A binder for this bacterial S1 motif domain-containing protein faces a mixed chemical problem. The site, mostly strands and loops, sets aromatic and aliphatic side chains among charged ones, so the binder must cover greasy surface without leaving buried charges unpaired. All structures and binding outcomes here are computed rather than measured.

Target: MAQSRRWRVGDRVLAPWEPDFLYPGTVAYVGRRGVVIEYDDGDEGYVPDSTLRPLRVEVGSQVQIRRDPEVNRYYWGEVLAVSQEQVVVRYTEDDLEETVPIGRIRIPRVLLRLPREQEEELAALWKPGDRVLAPWEPHFLYPGTIRQIESGIALIDYDDGDVGPVSLAELTPLHLEAGMRVQARRDRFEKLYEPATLTAVEGDSVTVRYDSDETDDTLDIAYIRLPREQAM

Starting minibinder: MILAANEDLEVYEDAKGRLRVRLSESLKRRLKEKAARRPDAIGPQQFDILPMRMGDLLVVRVSYIGVPTTKVLPARR

The predicted pose of the binder on its target:
């Protein structure tokens, strides 16, 4: 179950950027629908608050490290020790050890753990075959089906044909209602999503009204996505 | 020891028991082409490979410049 949490300016967090990794950053602004993050590498991003985690790295964790601070390249390693704003890592490829600033790591999103009891409760809640809304990237949720669950992770078959592992904490039931704000694709070939409102839901078929021209379109559920800041 | 393989990749355990992956040159080429068609591709210019065991499956998440794909193989018992 996703945790509802209030973030404050100055909080140190792990925040998303591209789909598969979380990066150290600091909360710079808290809005109604999301949070502005100043990343340790100098970038800035706006993300849903539910995608943030406290900046906490555990000994034994598998992480990636920017080994040369001037080169945008990451290498696998294991965390051996953690102190305030620094980590000691052992690089997988050569077993060398190094103390680095925590801002040079990134963490695979799927490897973040929930407390054991919470993971067990979520694993009992979900089962293969369940229909879900699941993340693929930070800003949207996509329809899919659970194929298998293991150790707090669900393997998701997305309706558009993609597959991917997703933490159980990031899943919600696939429940769509008329009136929901969505994005929808007019073109089945490629991915140009447009803002729209659901006007009808019938099984795996939905009808939307597009903001741009107020026309209705009936399409397969695989062609919609939900803004993540509006989902709970 | 090789745990699974297909035309795209090979999953094996190294001497320390860690899961490792070798990508074929053909898969690397296809992933680069996929990323080149994505104007929103972002991230380090590298392949990121994360193998995991999920029950009877080996799940390998591979990305290039933040454009991911997933390969699922039966795990040998």
């Amino acid at each position: 179950m996703a945790q509802s949490r209030r973030w404050r300016v100055g909080d140190r967090v792990l925040a998303p950027w591209e789909p598969d990794f979380l990066y150290p950053g600091t909360v710079a602004y808290v809005g109604r629908r999301g949070v502005v993050i100043e990343y340790d590498d100098g970038d800035e991003g706006y993300v849903p608050d539910s995608t943030l985690r406290p900046l906490r790295v555990e000994v034994g964790s598998q992480v990636q490290i920017r080994r040369d601070p001037e080169v945008n390249r990451y290498y696998w390693g294991e965390v051996l020790a953690v102190s305030q704003e620094q980590v000691v890592v052992r690089y997988t490829e050569d077993d060398l050890e190094e103390t680095v600033p925590i801002g040079r790591i990134r963490i695979p999103r799927v490897l973040l753990r929930l407390p054991r009891e919470q993971e067990e409760e979520l694993a009992a809640l979900w089962k293969p075959g369940d229909r879900v809304l699941a993340p693929w990237e930070p800003h949207f949720l996509y329809p899919g089906t659970i194929r298998q669950i293991e150790s707090g992770i669900a393997l998701i078959d997305y309706d558009d044909g993609d597959v991917g592992p997703v933490s159980l904490a990031e899943l919600t039931p696939l429940h769509l209602e008329a009136g929901m704000r969505v994005q929808a694709r007019r073109d089945r070939f490629e991915k140009l999503y447009e803002p729209a409102t659901l006007t009808a839901v019938e099984g795996d078929s939905v009808t939307v009204r597009y903001d741009s021209d107020e026309t209705d379109d009936t399409l397969d559920i695989a062609y919609i996505r939900l803004p993540r800041e509006q989902a709970m | 020891m090789i745990l699974a393989a297909n035309e795209d990749l090979e999953v094996y355990e190294d001497a320390k028991g860690r899961l490792r992956v070798r990508l074929s040159e053909s898969l690397k080429r296809r992933l680069k082409e996929k990323a080149a068609r994505r104007p929103d591709a972002i991230g380090p210019q590298q392949f990121d490979i994360l193998p995991m065991r999920m029950g009877d499956l080996l799940v390998v998440r591979v990305s290039y410049i933040g454009v991911p794909t997933t390969k699922v193989l039966p795990a040998r018992r």

Each mutant is made from and compared with the current lead, initially this minibinder. Residues belong to the binder unless marked as the target's.

## Mutant 1

Q: What is the predicted binding outcome of proline 68 to leucine?

A: No meaningful shift. Leucine keeps this strand position's contacts with target Pro19 and Trp136 and also reaches target Asp20, to no evident benefit. Proline stays.

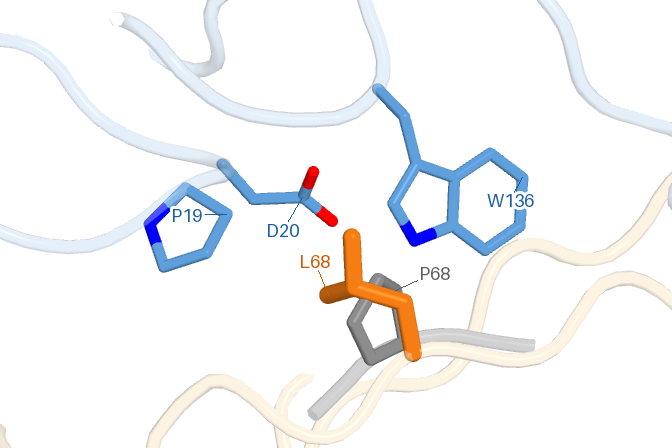
Proline 68 to leucine beside target Pro19, Asp20 and Trp136, with the old side chain gray, the new orange and the target blue. Here and below, any dashes link polar atoms that lie close in one sampled model; a bond that most other predictions lack is treated as absent in the text.

## Mutant 2

Q: Is proline 68 to tryptophan expected to be affinity-enhancing, affinity-reducing or neutral?

A: Affinity-reducing in the model, so it is dropped. Tryptophan hydrogen-bonds to the backbone of target Trp136 but leaves target Pro19. Ile42, Pro44 and Arg61 also lose packing, suggesting that the bulky ring shifts the binder.

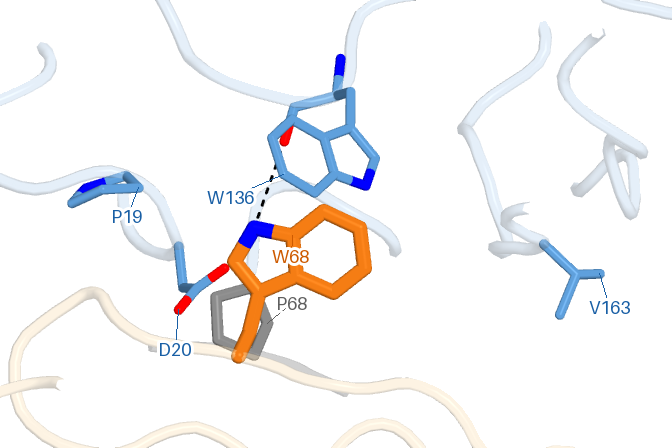
Proline 68 to tryptophan, with target Pro19, Asp20, Trp136 and Val163.

## Mutant 3

Q: Would isoleucine 42 to phenylalanine, proline 68 to tyrosine and threonine 70 to tryptophan help or hurt the modelled interaction?

A: Hurt, greatly, and none is kept. In the current lead, loop residue Ile42 lies against target Trp17 and Glu18, while strand residue Thr70 hydrogen-bonds to the backbone of target Val163. Three aromatic rings may crowd the interface, but the mutant cannot be placed reliably enough to tell.

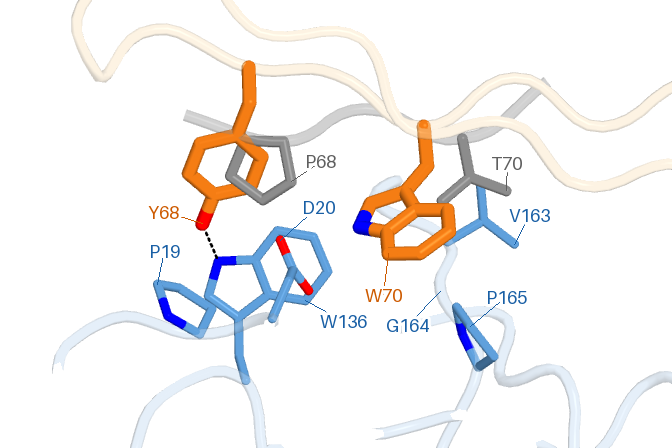
Threonine 70 to tryptophan and proline 68 to tyrosine, with target Pro19, Trp136 and Val163.

## Mutant 4

Q: Would glutamine 46 to serine with proline 68 to isoleucine make predicted binding better or worse?

A: Far worse, and the current lead stands. Loop residue Gln46 rests on target Arg73 and Tyr74, hydrogen-bonding to the latter's backbone. Serine may be too short for this, though the pose is uncertain and isoleucine could share the blame.

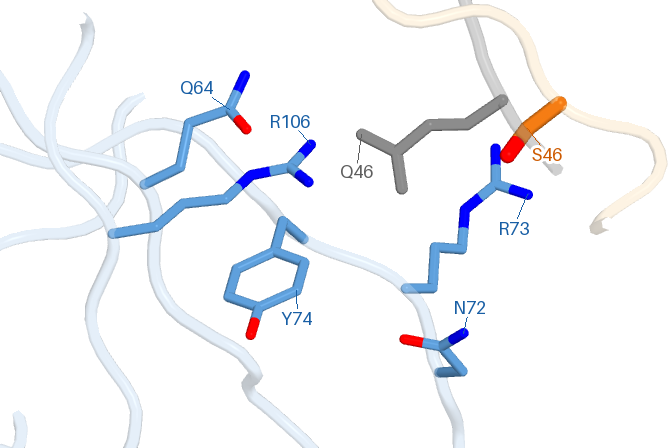
Glutamine 46 to serine, with target Arg73 and Tyr74.

## Mutant 5

Q: Is combining arginine 38 to glutamine, glutamine 46 to asparagine and threonine 70 to glutamate a gain or a loss for computed binding?

A: Seemingly a large loss, so all are discarded. Loop residue Arg38 has no lasting target contact, whereas Gln46 and Thr70 both hydrogen-bond to target backbone. Changing their reach could break those bonds, but no dependable pose confirms it.

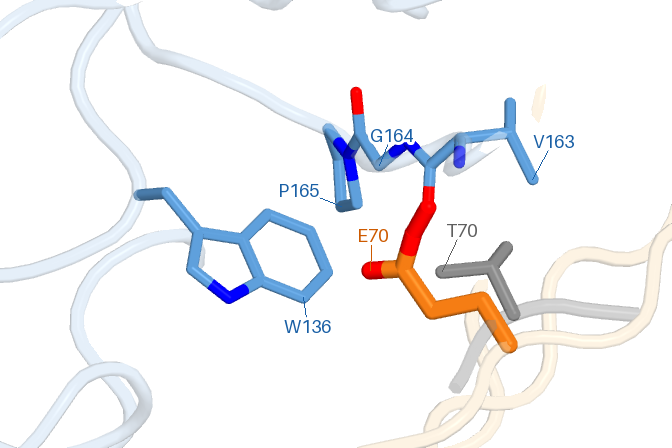
Threonine 70 to glutamate, with target Val163, Gly164 and Pro165.

## Mutant 6

Q: What is the net effect of glycine 55 to arginine with arginine 61 to alanine?

A: A large net loss in predicted binding, and neither is kept. Alanine cannot replace strand residue Arg61's salt bridge to target Asp20 or its long surface against target Trp136. Loop residue Gly55, which grazes target Gln148 and Glu150, may also lack room for arginine. The mutant's placement is unresolved, leaving both explanations open.

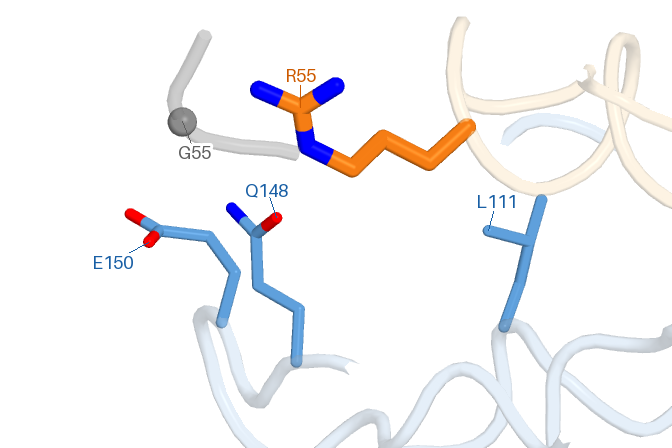
Glycine 55 to arginine, laid onto the earlier design's pose, with target Leu111, Gln148 and Glu150.

## Mutant 7

Q: What is the modelled binding outcome of arginine 18 to lysine?

A: No meaningful shift. This strand position keeps its charge and trades a glancing contact with target Thr92 for one with target Glu78. Arginine stays.

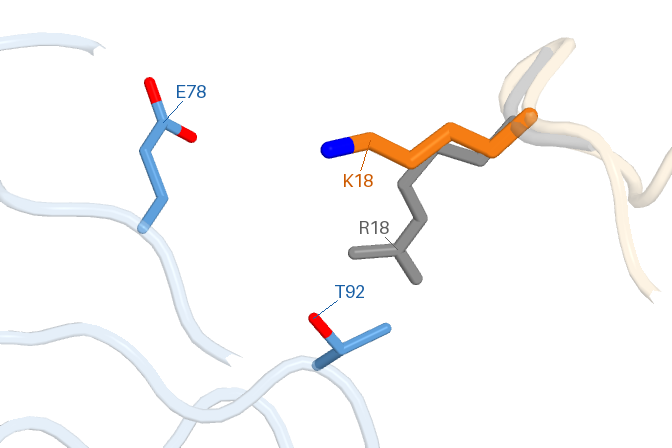
Arginine 18 to lysine, with target Glu78 and Thr92.

## Mutant 8

Q: Is glutamine 45 to proline with methionine 54 to phenylalanine expected to enhance affinity, reduce it or leave it unchanged?

A: It is predicted to enhance it, and this becomes the current lead. Phe54 preserves the strand's backbone hydrogen bond to target Gln148 and its packing against target Glu150, Ile153, Ala154 and Leu155, while spreading onto target Gln148 and Ile149. Position 45 still only brushes target Asn72 and Arg73, but proline may stiffen its loop. Either substitution could be responsible.

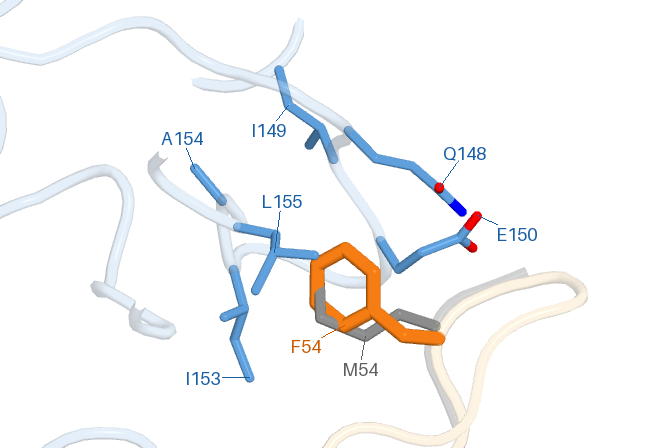
Methionine 54 to phenylalanine, with target Gln148, Ile149, Ile153 and Leu155.

## Mutant 9

Q: Would glycine 43 to isoleucine with phenylalanine 54 to histidine help or hurt predicted binding?

A: Hurt, greatly, so both are dropped. His54 adds hydrogen bonds to target Gln148, Glu150 and Ile153 but leaves target Ala154 and Leu155. In the loop, Ile43 settles against target Trp17 and Glu18, while Ile42 loses the latter. Lost hydrophobic cover or lost glycine flexibility may outweigh the new bonds.

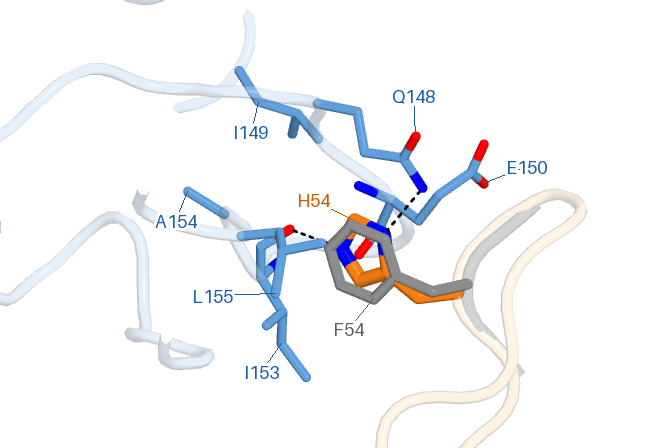
Phenylalanine 54 to histidine, with target Gln148, Glu150, Ile153 and Leu155.

## Mutant 10

Q: Would isoleucine 42 to lysine make modelled binding better or worse?

A: Better, and Lys42 joins the current lead. It still lies against target Trp17 but no longer against target Glu18. Positive charge may suit this acidic neighbourhood, although no salt bridge appears and the contacts alone do not explain the gain.

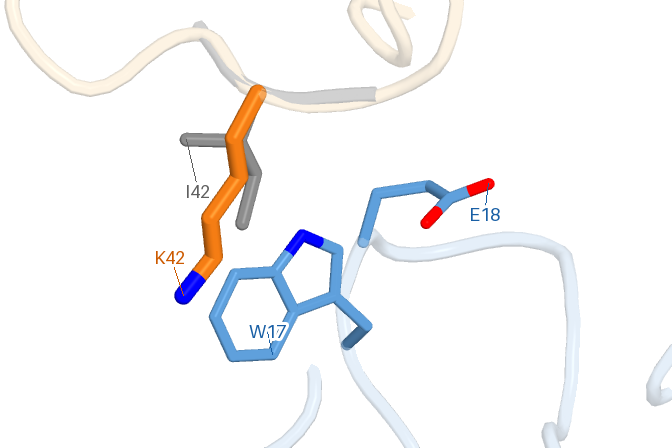
Isoleucine 42 to lysine, with target Trp17 and Glu18.

## Mutant 11

Q: Is lysine 42 to aspartate with proline 68 to valine a gain or a loss for predicted binding?

A: Seemingly a large loss, and neither is kept. Asp42 hydrogen-bonds to target Trp17 but sits near the like charge of target Asp43. Val68 retains proline's partners, while Pro44, Arg61 and Thr70 lose some packing. Repulsion is a plausible cause, though valine is not cleared.

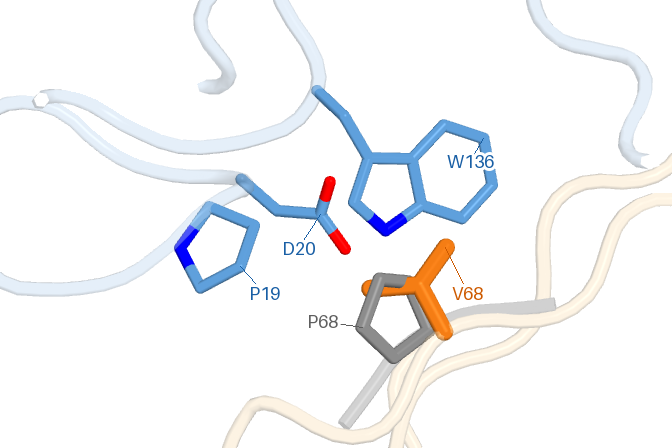
Proline 68 to valine, with target Pro19, Asp20 and Trp136.

## Mutant 12

Q: What is the net effect of glutamine 46 to leucine, aspartate 48 to glutamate and threonine 70 to isoleucine?

A: A large net loss in computed binding, so the current lead stands. Leucine and isoleucine side chains cannot hydrogen-bond to target Tyr74 and Val163. Glutamate may overshoot strand residue Asp48's salt bridge to target Arg106 and hydrogen bond to target Gln64. Without a trustworthy pose, these remain inferences.

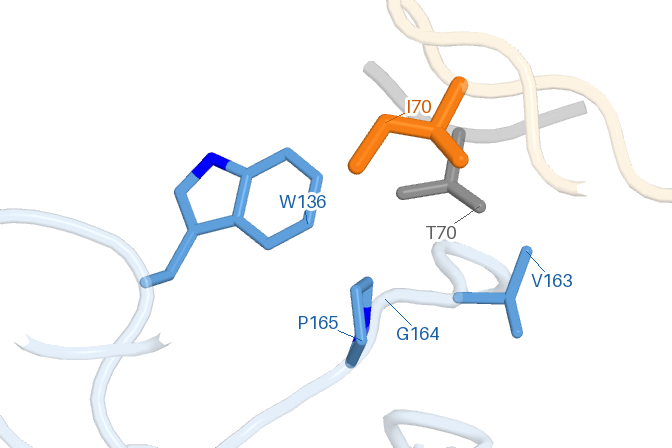
Threonine 70 to isoleucine, with target Val163, Gly164 and Pro165.

## Mutant 13

Q: What is the predicted binding outcome of phenylalanine 54 to methionine, aspartate 56 to histidine and proline 68 to glutamine?

A: No meaningful shift, and none is adopted. Met54 and Gln68 keep their predecessors' partners, and loop position 56 still only skims target Gln148.

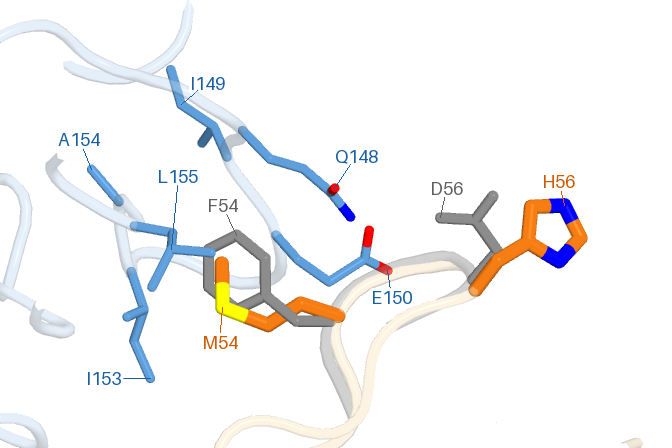
Phenylalanine 54 to methionine and aspartate 56 to histidine, with target Gln148, Ile153 and Leu155.

## Mutant 14

Q: Together, are leucine 9 to valine, isoleucine 65 to alanine and lysine 71 to glutamate expected to be affinity-enhancing, affinity-reducing or neutral?

A: Affinity-enhancing in the model, and all enter the current lead. Strand positions 9 and 71 and loop position 65 make no persistent target contact before or after. Lys42 gains a backbone hydrogen bond to target Trp17, and Thr70 leaves target Gly164. The benefit may be indirect, and its source is unclear.

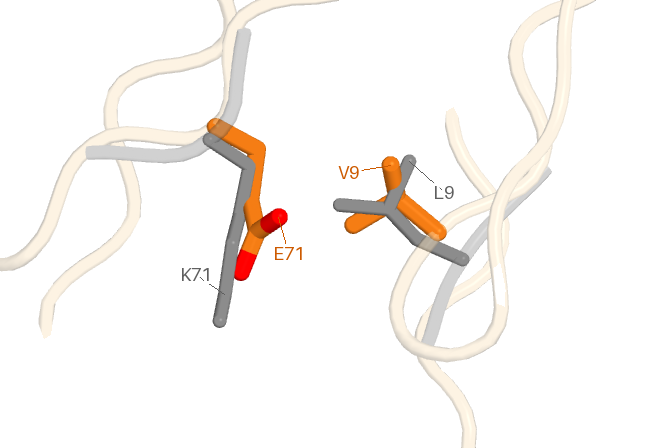
Leucine 9 to valine and lysine 71 to glutamate, with no target residue close enough to draw.

## Mutant 15

Q: Would methionine 52 to lysine with aspartate 56 to arginine help or hurt the modelled interaction?

A: Hurt, so both are discarded. Strand residue Met52 rests on target Pro165, a contact that lysine gives up, perhaps because its charge prefers water. Arg56 stays at the fringe of target Gln148, while Leu50 changes partners and Val72 loses target Leu155. Position 52 is the likelier cause, but is not tested alone.

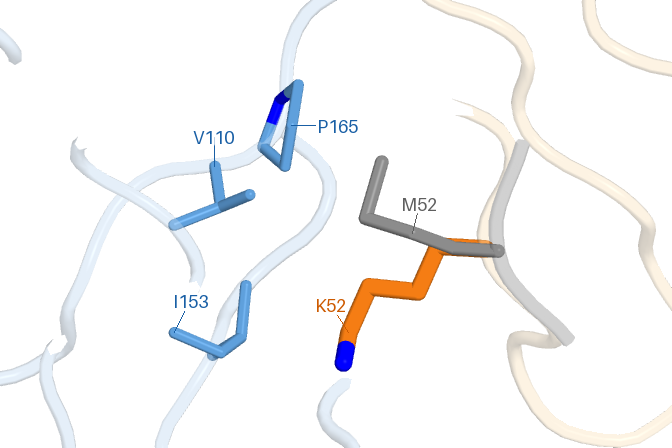
Methionine 52 to lysine, with target Val110, Ile153 and Pro165.

## Mutant 16

Q: Would arginine 18 to lysine with phenylalanine 54 to methionine make predicted binding better or worse?

A: Neither, and the current lead stands. Lys18 has no stable target partner, and Met54 keeps the backbone bond and most of phenylalanine's packing. An aromatic ring seems unnecessary here, which cautions against crediting it for mutant 8.

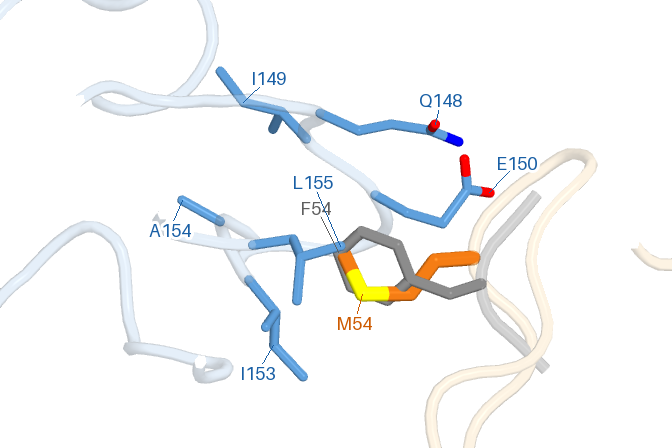
Phenylalanine 54 to methionine, with target Gln148, Ile149, Ile153 and Leu155.

## What the target wants

The best design is mutant 14, with a confidently modelled interface and far better predicted binding than the start. It carries Val9, Lys42, Pro45, Phe54, Ala65 and Glu71.

Final sequence: MILAANEDVEVYEDAKGRLRVRLSESLKRRLKEKAARRPDAKGPPQFDILPMRFGDLLVVRVSYAGVPTTEVLPARR

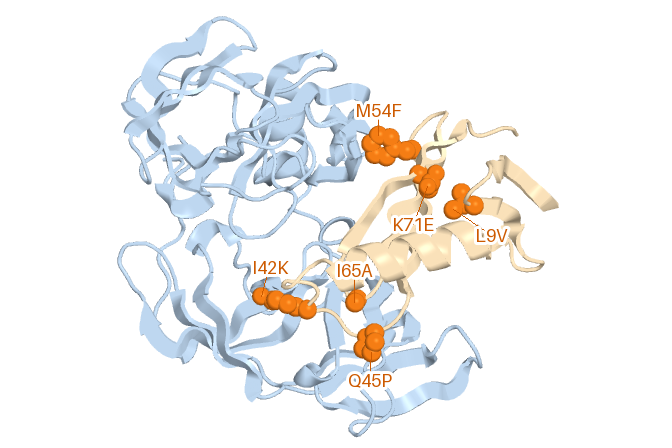
The final complex, with the target pale blue, the binder pale orange and substituted side chains as orange spheres.

The predictions favor hydrophobic strand surfaces: Leu50 against target Trp76 and Leu111, Met52 on target Pro165, and Val59 and Val72 on target Leu155. Position 54 accepts phenylalanine or methionine, with its backbone bonded to target Gln148.

They also favor keeping the polar pairings of Gln46 with target Tyr74, Asp48 with target Arg106, Arg61 with target Asp20 and Thr70 with target Val163. Every mutant altering these fares far worse, though always with several substitutions at once. Beside target Trp17, position 42 does best with lysine, while position 68 tolerates proline, leucine or, in combination, glutamine.

The predictions argue against tryptophan at 68 and, less certainly, aspartate at 42, lysine at 52 and histidine at 54. Extra hydrogen bonds do not ensure better modelled binding when existing packing is lost.